The surface this nanobody covers is a mostly helical patch near the N-terminus of its target, a MerR family transcriptional regulator from Pseudomonadota. Leucines lie there among polar and charged residues, including several arginines. All structures and effects on binding described here come from computed models of the complex, not from measurements.

Target sequence: MPRYTLDQLESLTGLPRRTLRYYMQIGLVDRPIGETRAAYYTDRHLEQFLRVRRLSEEGVSLERIRNLMAGGDSPVPLAPARPGAVRVLSHVHVAPGLELQVDPEQARLSPAQLRHFVQEVINLLEKNLEHH

Starting nanobody: EVQLVESGGGLVQPGGSLRLSCAASGSISGIILQAWYRQAPGKGRELVAGINSKGFLFYADSVKGRFTISRDNAKNTLYLQMNSLRPEDTAVYYCAFFRLGRGSLKLRAYWGQGTLVTVSS

Backbone model:
């Protein structure tokens, strides 16, 4: 199994060294194996750093990240909002009393794809109303 | 599922050059790290060079200035150009791609079978 230095993890993860140390200090990532100049990291540490990075980029709170890291293999739920977090949602008007709420980052739809989808929903609604 | 096949290893004299290739088949969606490792007899596998999803490059100190990692996204191929080879570069070289699972956030490593590089006079 490969052994990594902290400098290698900084390069591989794209996280600043101070961030790597911070995550270890607060217990989100395991401390290195060994002591001082003999310390090294493994693929497990690499996974932990990349997992924390992904969850943090998705807006998951540090407390929630800690629980997920401790819980192991559970699927990641949608990130809950935290104080100061900003989430941008599109509200698409379909009809009086009917809106679609879309998270553009998670839907991974281009504006054109979303417009086509909405038009098909509108068409379906019109068809159902015509069956009176 | 990614399958990796290395090629380009061989016997070369000190000071010589080799170019290693790692051809990937299957989906590379979600690959966040592509790297070359090597393992000399009786030693652990060590990171030689890598390129992350943001395009940043890493080189081990022992190979800086002599080795160049690159990739061709159109061919899904990772390369390692090895110049000014030394006897201590003798090792089996492994290509590795790492995927971070979207839901599970598990890091999965895909390894090739390795290609032998022997640097001997």
């Amino acid at each position: 199994m490969p052994r990594y230095t902290l400098d290698q993890l900084e390069s591989l993860t794209g996280l600043p060294r101070r961030t790597l140390r911070y995550y270890m200090q607060i217990g989100l990532v395991d401390r290195p194996i060994g002591e001082t100049r003999a310390a090294y990291y493994t693929d497990r540490h690499l996974e932990q750093f990349l997992r924390v990075r992904r969850l943090s980029e998705e807006g998951v709170s540090l407390e929630r990240i800690r629980n997920l890291m401790a819980g192991g293999d559970s699927p990641v739920p949608l990130a809950p909002a935290r104080p100061g977090a900003v989430r941008v949602l599109s509200h698409v008007h379909v009809a009086p009393g009917l809106e679609l709420q879309v998270d553009p980052e998670q839907a991974r739809l281009s504006p054109a794809q979303l417009r086509h989808f909405v038009q098909e929903v509108i068409n379906l609604l019109e068809k159902n109303l015509e069956h009176h | 599922e990614v399958q990796l096949v290395e090629s380009g290893g061989g016997l070369v004299q000190p000071g010589g050059s080799l170019r290693l290739s790692c051809a990937a088949s299957g989906s590379i969606s979600g690959i966040i790290l592509q790297a070359w490792y090597r393992q000399a007899p009786g030693k652990g596998r060590e990171l030689v060079a890598g390129i992350n999803s943001k395009g940043f490059l890493f080189y081990a100190d022992s190979v800086k200035g002599r080795f160049t990692i690159s990739r061709d996204n159109a061919k899904n191929t990772l390369y390692l150009q090895m110049n000014s080879l030394r006897p201590e570069d003798t090792a089996v070289y492994y290509c590795a791609f790492f995927r971070l699972g979207r839901g599970s956030l598990k890091l999965r490593a895909y390894w090739g079978q390795g290609t032998l590089v022997t640097v001997s006079s």

Residues are numbered sequentially along each chain, without an antibody numbering scheme. Each step modifies the running best, initially the starting nanobody, and is compared with it.

## Step 1: Lys54Ile

The binder's Lys54, in CDR2, sits near the like charge of target Arg53. Replacing it with isoleucine is predicted to impair binding, so the starting design stays. Ile54 finds no steady partner, although binder Phe56 now meets target Ser11. Removing a possible repulsion is apparently not enough, and the contacts leave the loss unexplained.

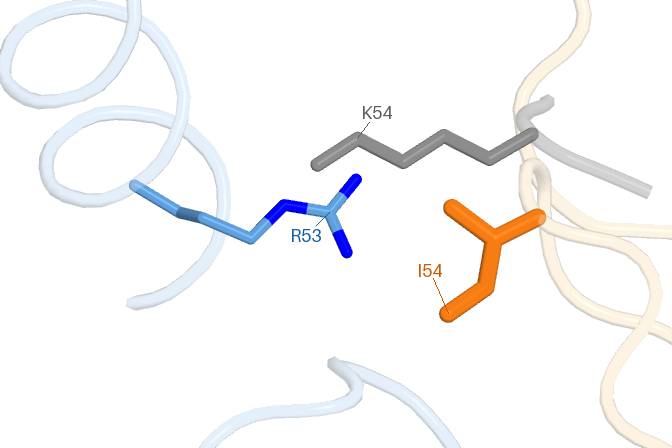
Lys54Ile near target Arg53, with the old side chain gray, the new one orange and target residues blue. Here and below, any dashes link polar atoms that lie close in one sampled model; some don't hold up in repeat predictions, and the text doesn't count them.

## Step 2: Phe58Tyr

Phe58, also in CDR2, rests against target Gln8 and Ser11. With tyrosine here, binding is predicted to improve greatly, and this becomes the running best. Tyr58 keeps both contacts and adds a hydrogen bond to Gln8. A hydroxyl plausibly suits these polar neighbors, though one bond may not explain so large a gain.

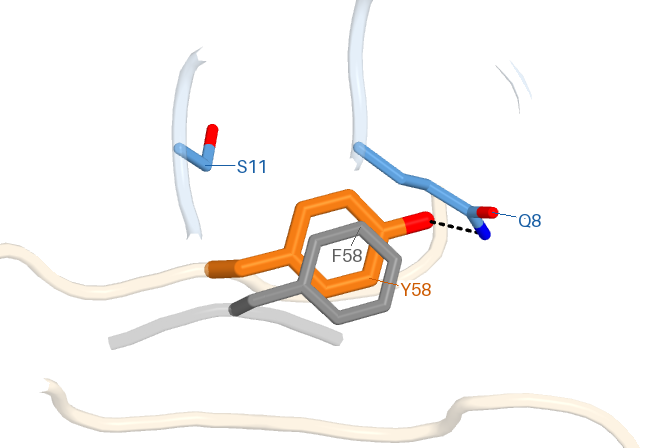
Phe58Tyr with target Gln8 and Ser11.

## Step 3: Ser53Pro and Phe98Tyr

Ser53 in CDR2 grazes target Arg53, while Phe98 in CDR3 only brushes target Tyr4, Asp43 and Leu46. Together the replacements are predicted to improve binding, and both are carried forward.

Pro53 lies against target Arg53, and Tyr98 hydrogen-bonds to target Tyr4 and Asp43 while contacting Asp43 and Leu46. Binder Asn52 shifts its hydrogen bond from the target backbone at Leu12 to Ser11, and binder Lys54 loses its packing against target Arg53 and a salt bridge to target Glu57. Either replacement could be responsible for the gain.

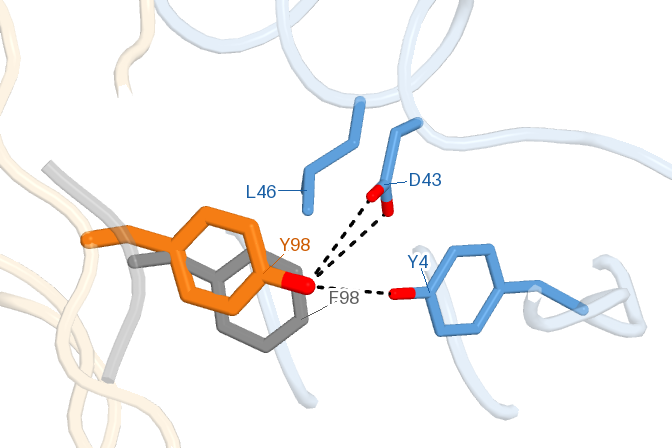
Phe98Tyr with target Tyr4, Asp43 and Leu46.

## Step 4: Tyr58Phe

This replacement removes the hydroxyl from Tyr58, which bonds to target Gln8 and touches Ser11. Predicted binding is about the same, and the running best keeps tyrosine. Phe58 contacts target Ser11 and Leu12, binder Pro53 and Lys54 gain packing, and binder Tyr98 loses target Asp43. These shifts may offset one another, so the hydroxyl's value seems to depend on the surrounding residues.

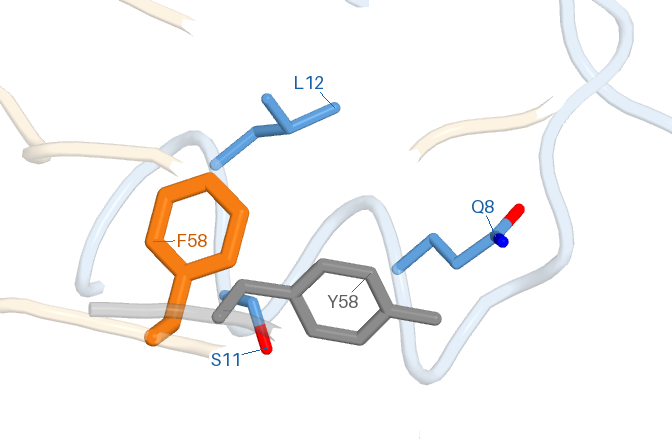
Tyr58Phe with target Gln8, Ser11 and Leu12.

## Step 5: Leu107Gly

Leu107 in CDR3 nestles against target Leu46, Glu47 and Leu50, and its backbone hydrogen-bonds to Glu47. Glycine here is predicted to impair binding severely and is discarded. Gly107 scarcely reaches Glu47, and binder Leu105 loses its contacts with target Arg51 and Leu55, despite small additions elsewhere. The leucine probably both covers nonpolar surface and holds the loop in place.

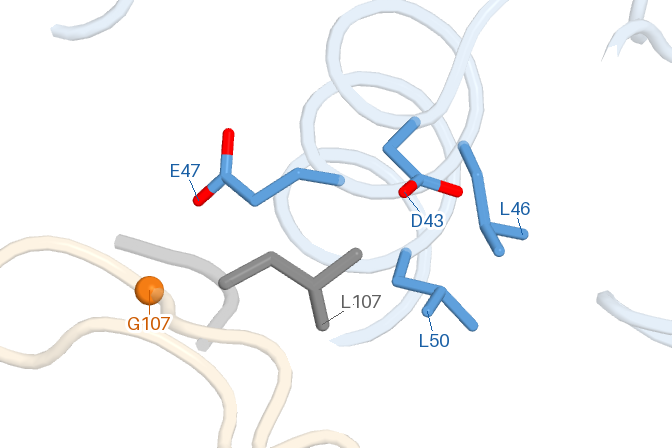
Leu107Gly with target Asp43, Leu46, Glu47 and Leu50.

## Step 6: Lys54Gly and Gly101Leu

In the running best, Lys54 hydrogen-bonds to the backbone of target Gly14 and remains near target Arg53. Gly101 in CDR3 skims target Arg54. The pair leaves predicted binding essentially unchanged and is not kept. Neither new residue makes a lasting contact, and binder Leu100 loses target Leu50. Both positions may be peripheral, although opposing effects could be cancelling.

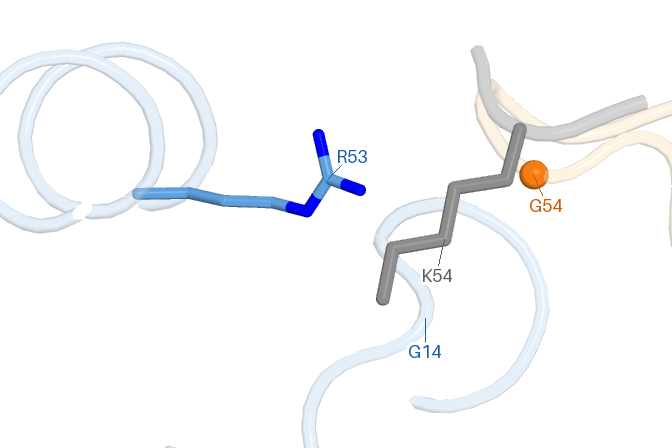
Lys54Gly with target Gly14 and Arg53.

## Step 7: Leu100Tyr and Ser104Arg

Within CDR3, Leu100 leans on target Leu50 and Arg54, and Ser104 lightly touches target Arg51. These replacements are predicted to impair binding heavily, and neither is retained. The model gives no reliable placement for the binder, so new contacts cannot be read. Tyrosine could be too bulky, or the added arginine could be repelled by the target's arginines.

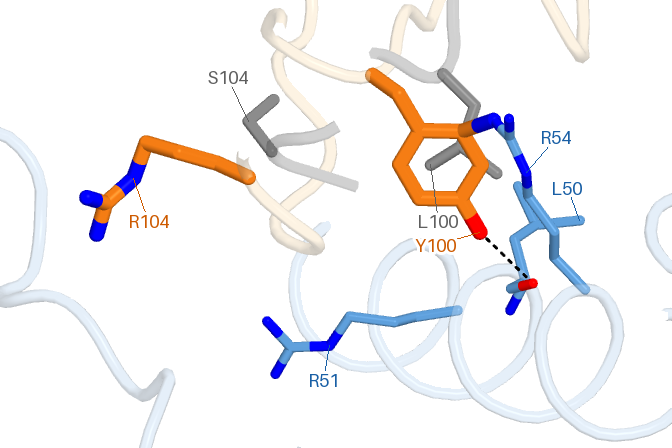
Leu100Tyr and Ser104Arg with target Leu50, Arg51 and Arg54.

## Step 8: Leu100Val and Gly101Lys

Leu100, against target Leu50 and Arg54, is shortened, while Gly101, at the edge of that arginine, gains a charged side chain. Binding is predicted to be greatly impaired, and the running best stands. The docking is uncertain. Valine may fall short of the target, and lysine may suit the positive surroundings poorly, but their effects cannot be separated.

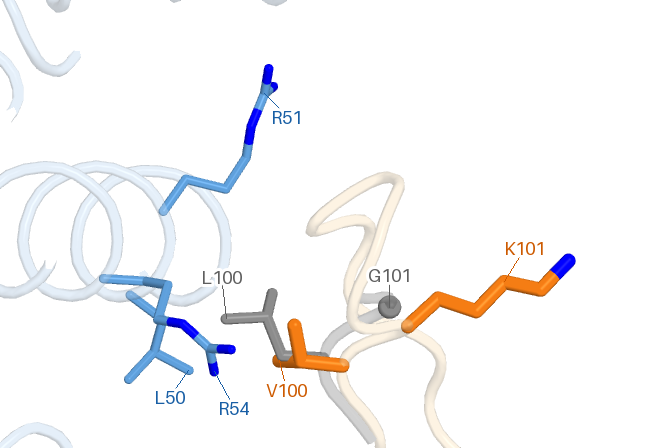
Leu100Val and Gly101Lys with target Leu50, Arg51 and Arg54.

## Step 9: Leu33Lys and Leu100Gly

Leu33 in CDR1 contacts target Leu12, and Leu100 covers target Leu50 and Arg54. Replacing both is predicted to impair binding sharply, so the leucines stay. No dependable complex emerges. Putting a charge beside a target leucine and deleting a nonpolar side chain could each be costly. Position 100 has only been changed alongside other residues, so its own share is uncertain.

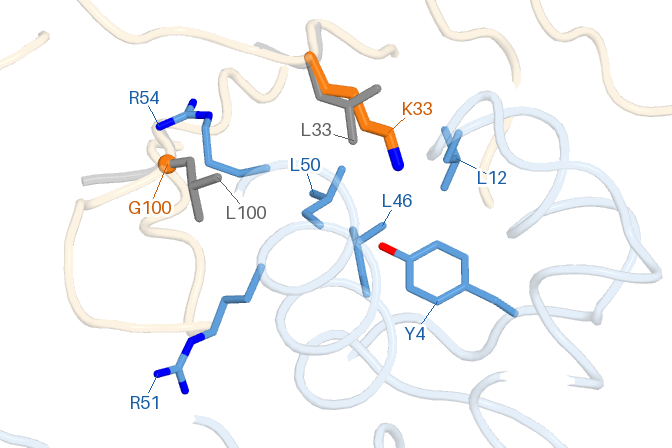
Leu33Lys and Leu100Gly laid onto the earlier design's pose, with target Tyr4, Leu12, Leu46, Leu50, Arg51 and Arg54.

## Step 10: Leu33Ala and Leu107Val

Two binder leucines shrink but stay nonpolar: Leu33, beside target Leu12, and Leu107, beside target Leu46, Glu47 and Leu50. The combination is predicted to impair binding substantially and is dropped. The binder's position cannot be modelled with confidence. One possibility is that the shorter side chains leave gaps over the target's leucines.

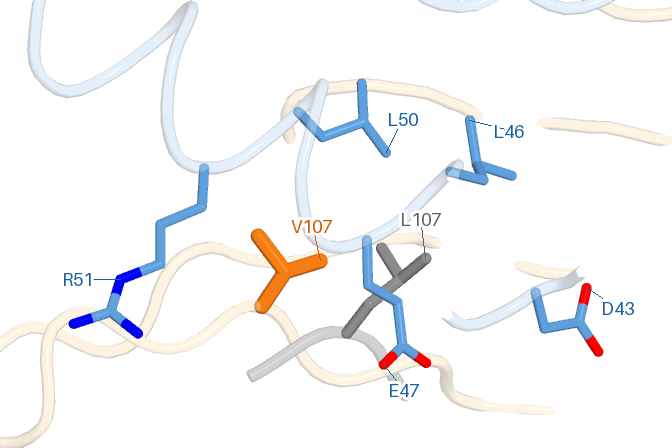
Leu107Val with target Asp43, Leu46, Glu47, Leu50 and Arg51.

## Step 11: Lys106Arg

Lys106 in CDR3 makes only glancing contact with target Glu47. Arginine has little effect on predicted binding, and lysine is retained. Arg106 lies near the like charges of target Arg44 and Arg51. The replacement preserves charge and finds no favorable partner, which probably explains why so little changes.

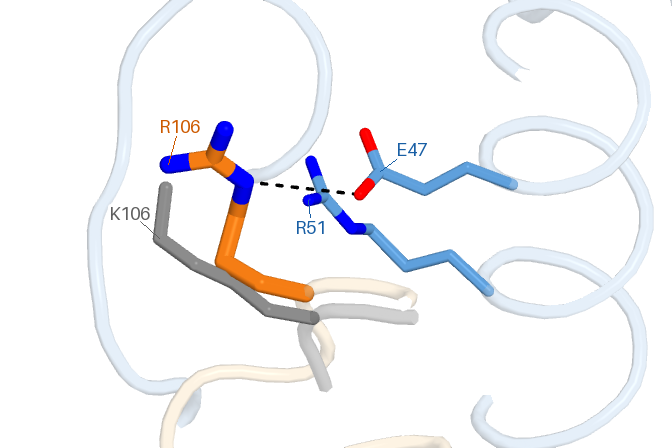
Lys106Arg with target Glu47 and Arg51.

## Step 12: Leu105His

Leu105 in CDR3 lies against target Arg51 and Leu55, with a backbone hydrogen bond to Arg51. Histidine is predicted to impair binding by a wide margin and is not adopted. His105 preserves the hydrogen bond and the Leu55 contact but no longer packs against Arg51. A flat, polar ring likely fits less well than leucine along the nonpolar stem of that arginine.

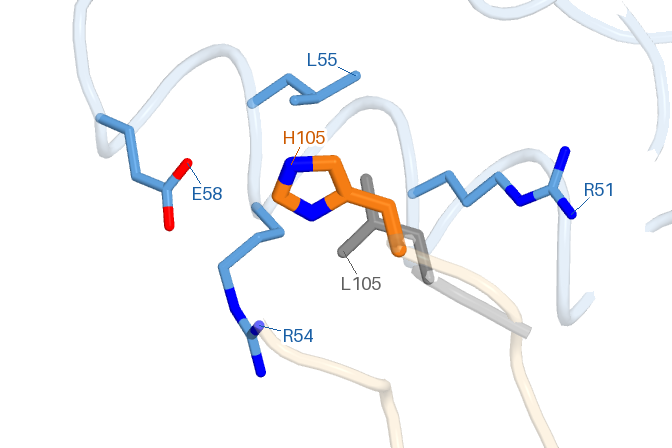
Leu105His with target Arg51, Arg54, Leu55 and Glu58.

## Step 13: Tyr58Phe and Leu107Val

Tyr58 contacts target Gln8 and Ser11, while Leu107 spans target Leu46, Glu47 and Leu50. Changing both is predicted to impair binding strongly, leaving the running best in place.

Phe58 keeps only Ser11. Val107 touches target Glu47, Leu50 and Arg51, but loses Leu46 and the backbone hydrogen bond. Binder Leu33 and Tyr98 gain contacts, while binder Leu100 and Leu105 lose some. Since Tyr58Phe alone was neutral, valine is the likelier cause, perhaps because it lacks leucine's reach.

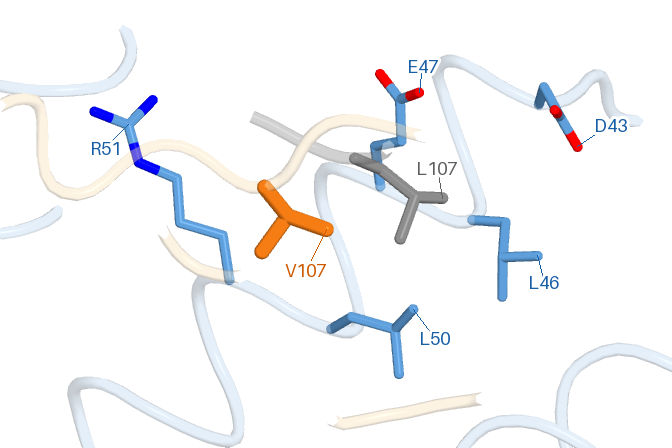
Leu107Val with target Asp43, Leu46, Glu47, Leu50 and Arg51.

## Step 14: Ser104Thr

Ser104, in marginal contact with target Arg51, gains a methyl group. Predicted binding holds about level, and serine stays. Thr104 is just as marginal, suggesting that the extra methyl has nothing to rest against.

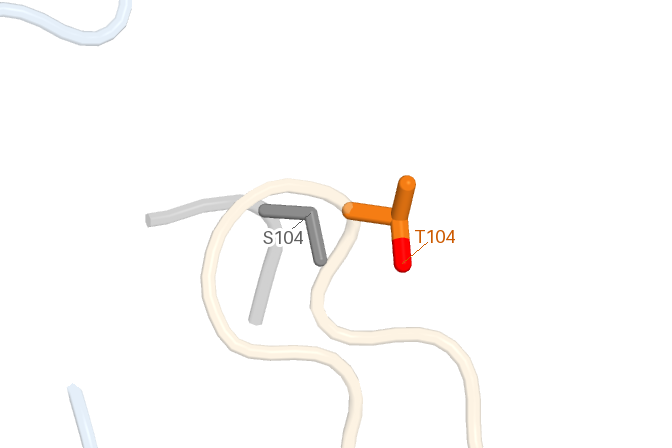
Ser104Thr, with no target residue close enough to be drawn.

## Step 15: Tyr98Phe

Tyr98 hydrogen-bonds to target Tyr4 and Asp43 and sits against Asp43 and Leu46. Removing its hydroxyl is predicted to impair binding, so tyrosine remains. Phe98 retains only the Leu46 contact. This isolates one replacement from step 3 and suggests that the hydroxyl contributes by linking two polar target side chains.

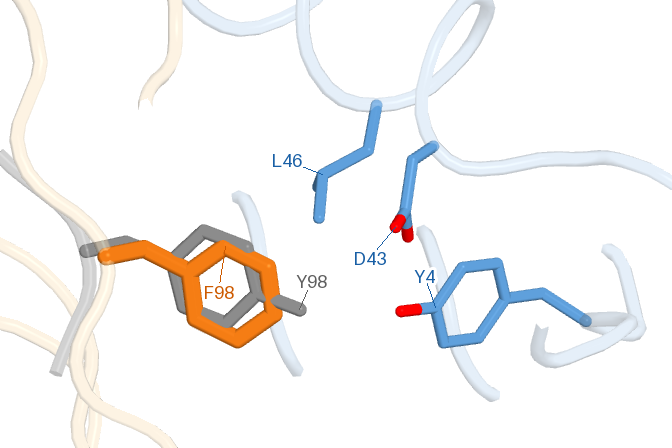
Tyr98Phe with target Tyr4, Asp43 and Leu46.

## Step 16: Leu33Ile

Leu33, against target Leu12, is exchanged for its isomer. This is predicted to improve binding and gives a new running best. Ile33 keeps Leu12 and also reaches target Leu46. Branching closer to the backbone seems to let the same nonpolar volume bridge both leucines.

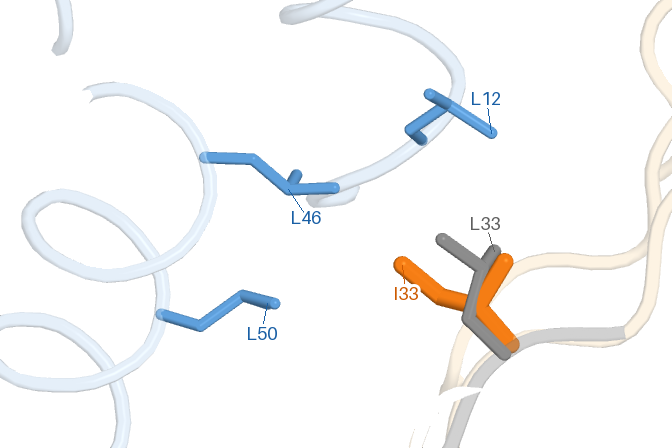
Leu33Ile with target Leu12, Leu46 and Leu50.

## The resulting design

The best design overall carries Leu33Ile, Ser53Pro, Phe58Tyr and Phe98Tyr. Its interface is modelled with confidence, and it is predicted to bind far better than the starting nanobody.

Final nanobody: EVQLVESGGGLVQPGGSLRLSCAASGSISGIIIQAWYRQAPGKGRELVAGINPKGFLYYADSVKGRFTISRDNAKNTLYLQMNSLRPEDTAVYYCAFYRLGRGSLKLRAYWGQGTLVTVSS

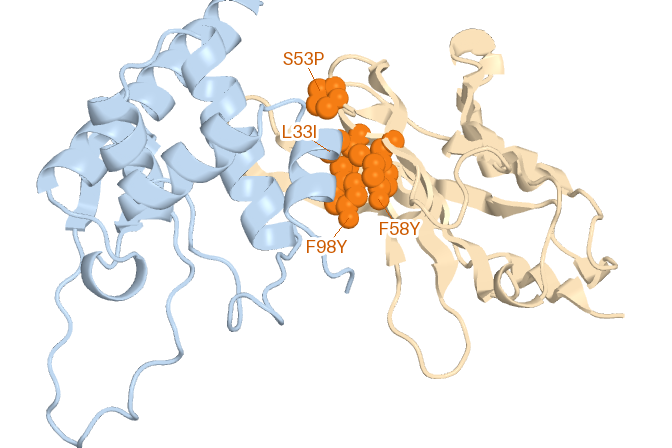
The whole final complex, with the target pale blue, the binder pale orange and side chains that differ from the start as orange spheres.

## What this target wants

The predictions favor well-fitted aliphatic side chains over the target's Leu12, Leu46, Leu50 and Leu55 and its neighboring arginine stems. On the binder, that means isoleucine at 33, leucine at 105 and 107, and probably leucine at 100. At polar sites they favor tyrosine, clearly at binder position 98 and less consistently at 58. Binder Pro53 contacts target Arg53 but was never tested alone. The binder's Ile32, Asn52 and framework residues Tyr37, Leu47 and Trp111 complete the modelled interface and were never varied.

The predictions argue against shortening Leu107, putting histidine at 105 or isoleucine at 54, and removing the hydroxyl from Tyr98. Adding positive charge beside the target's arginines or leucines also looks risky, though that evidence comes only from paired replacements. Conservative changes at binder positions 104 and 106 offer no predicted gain.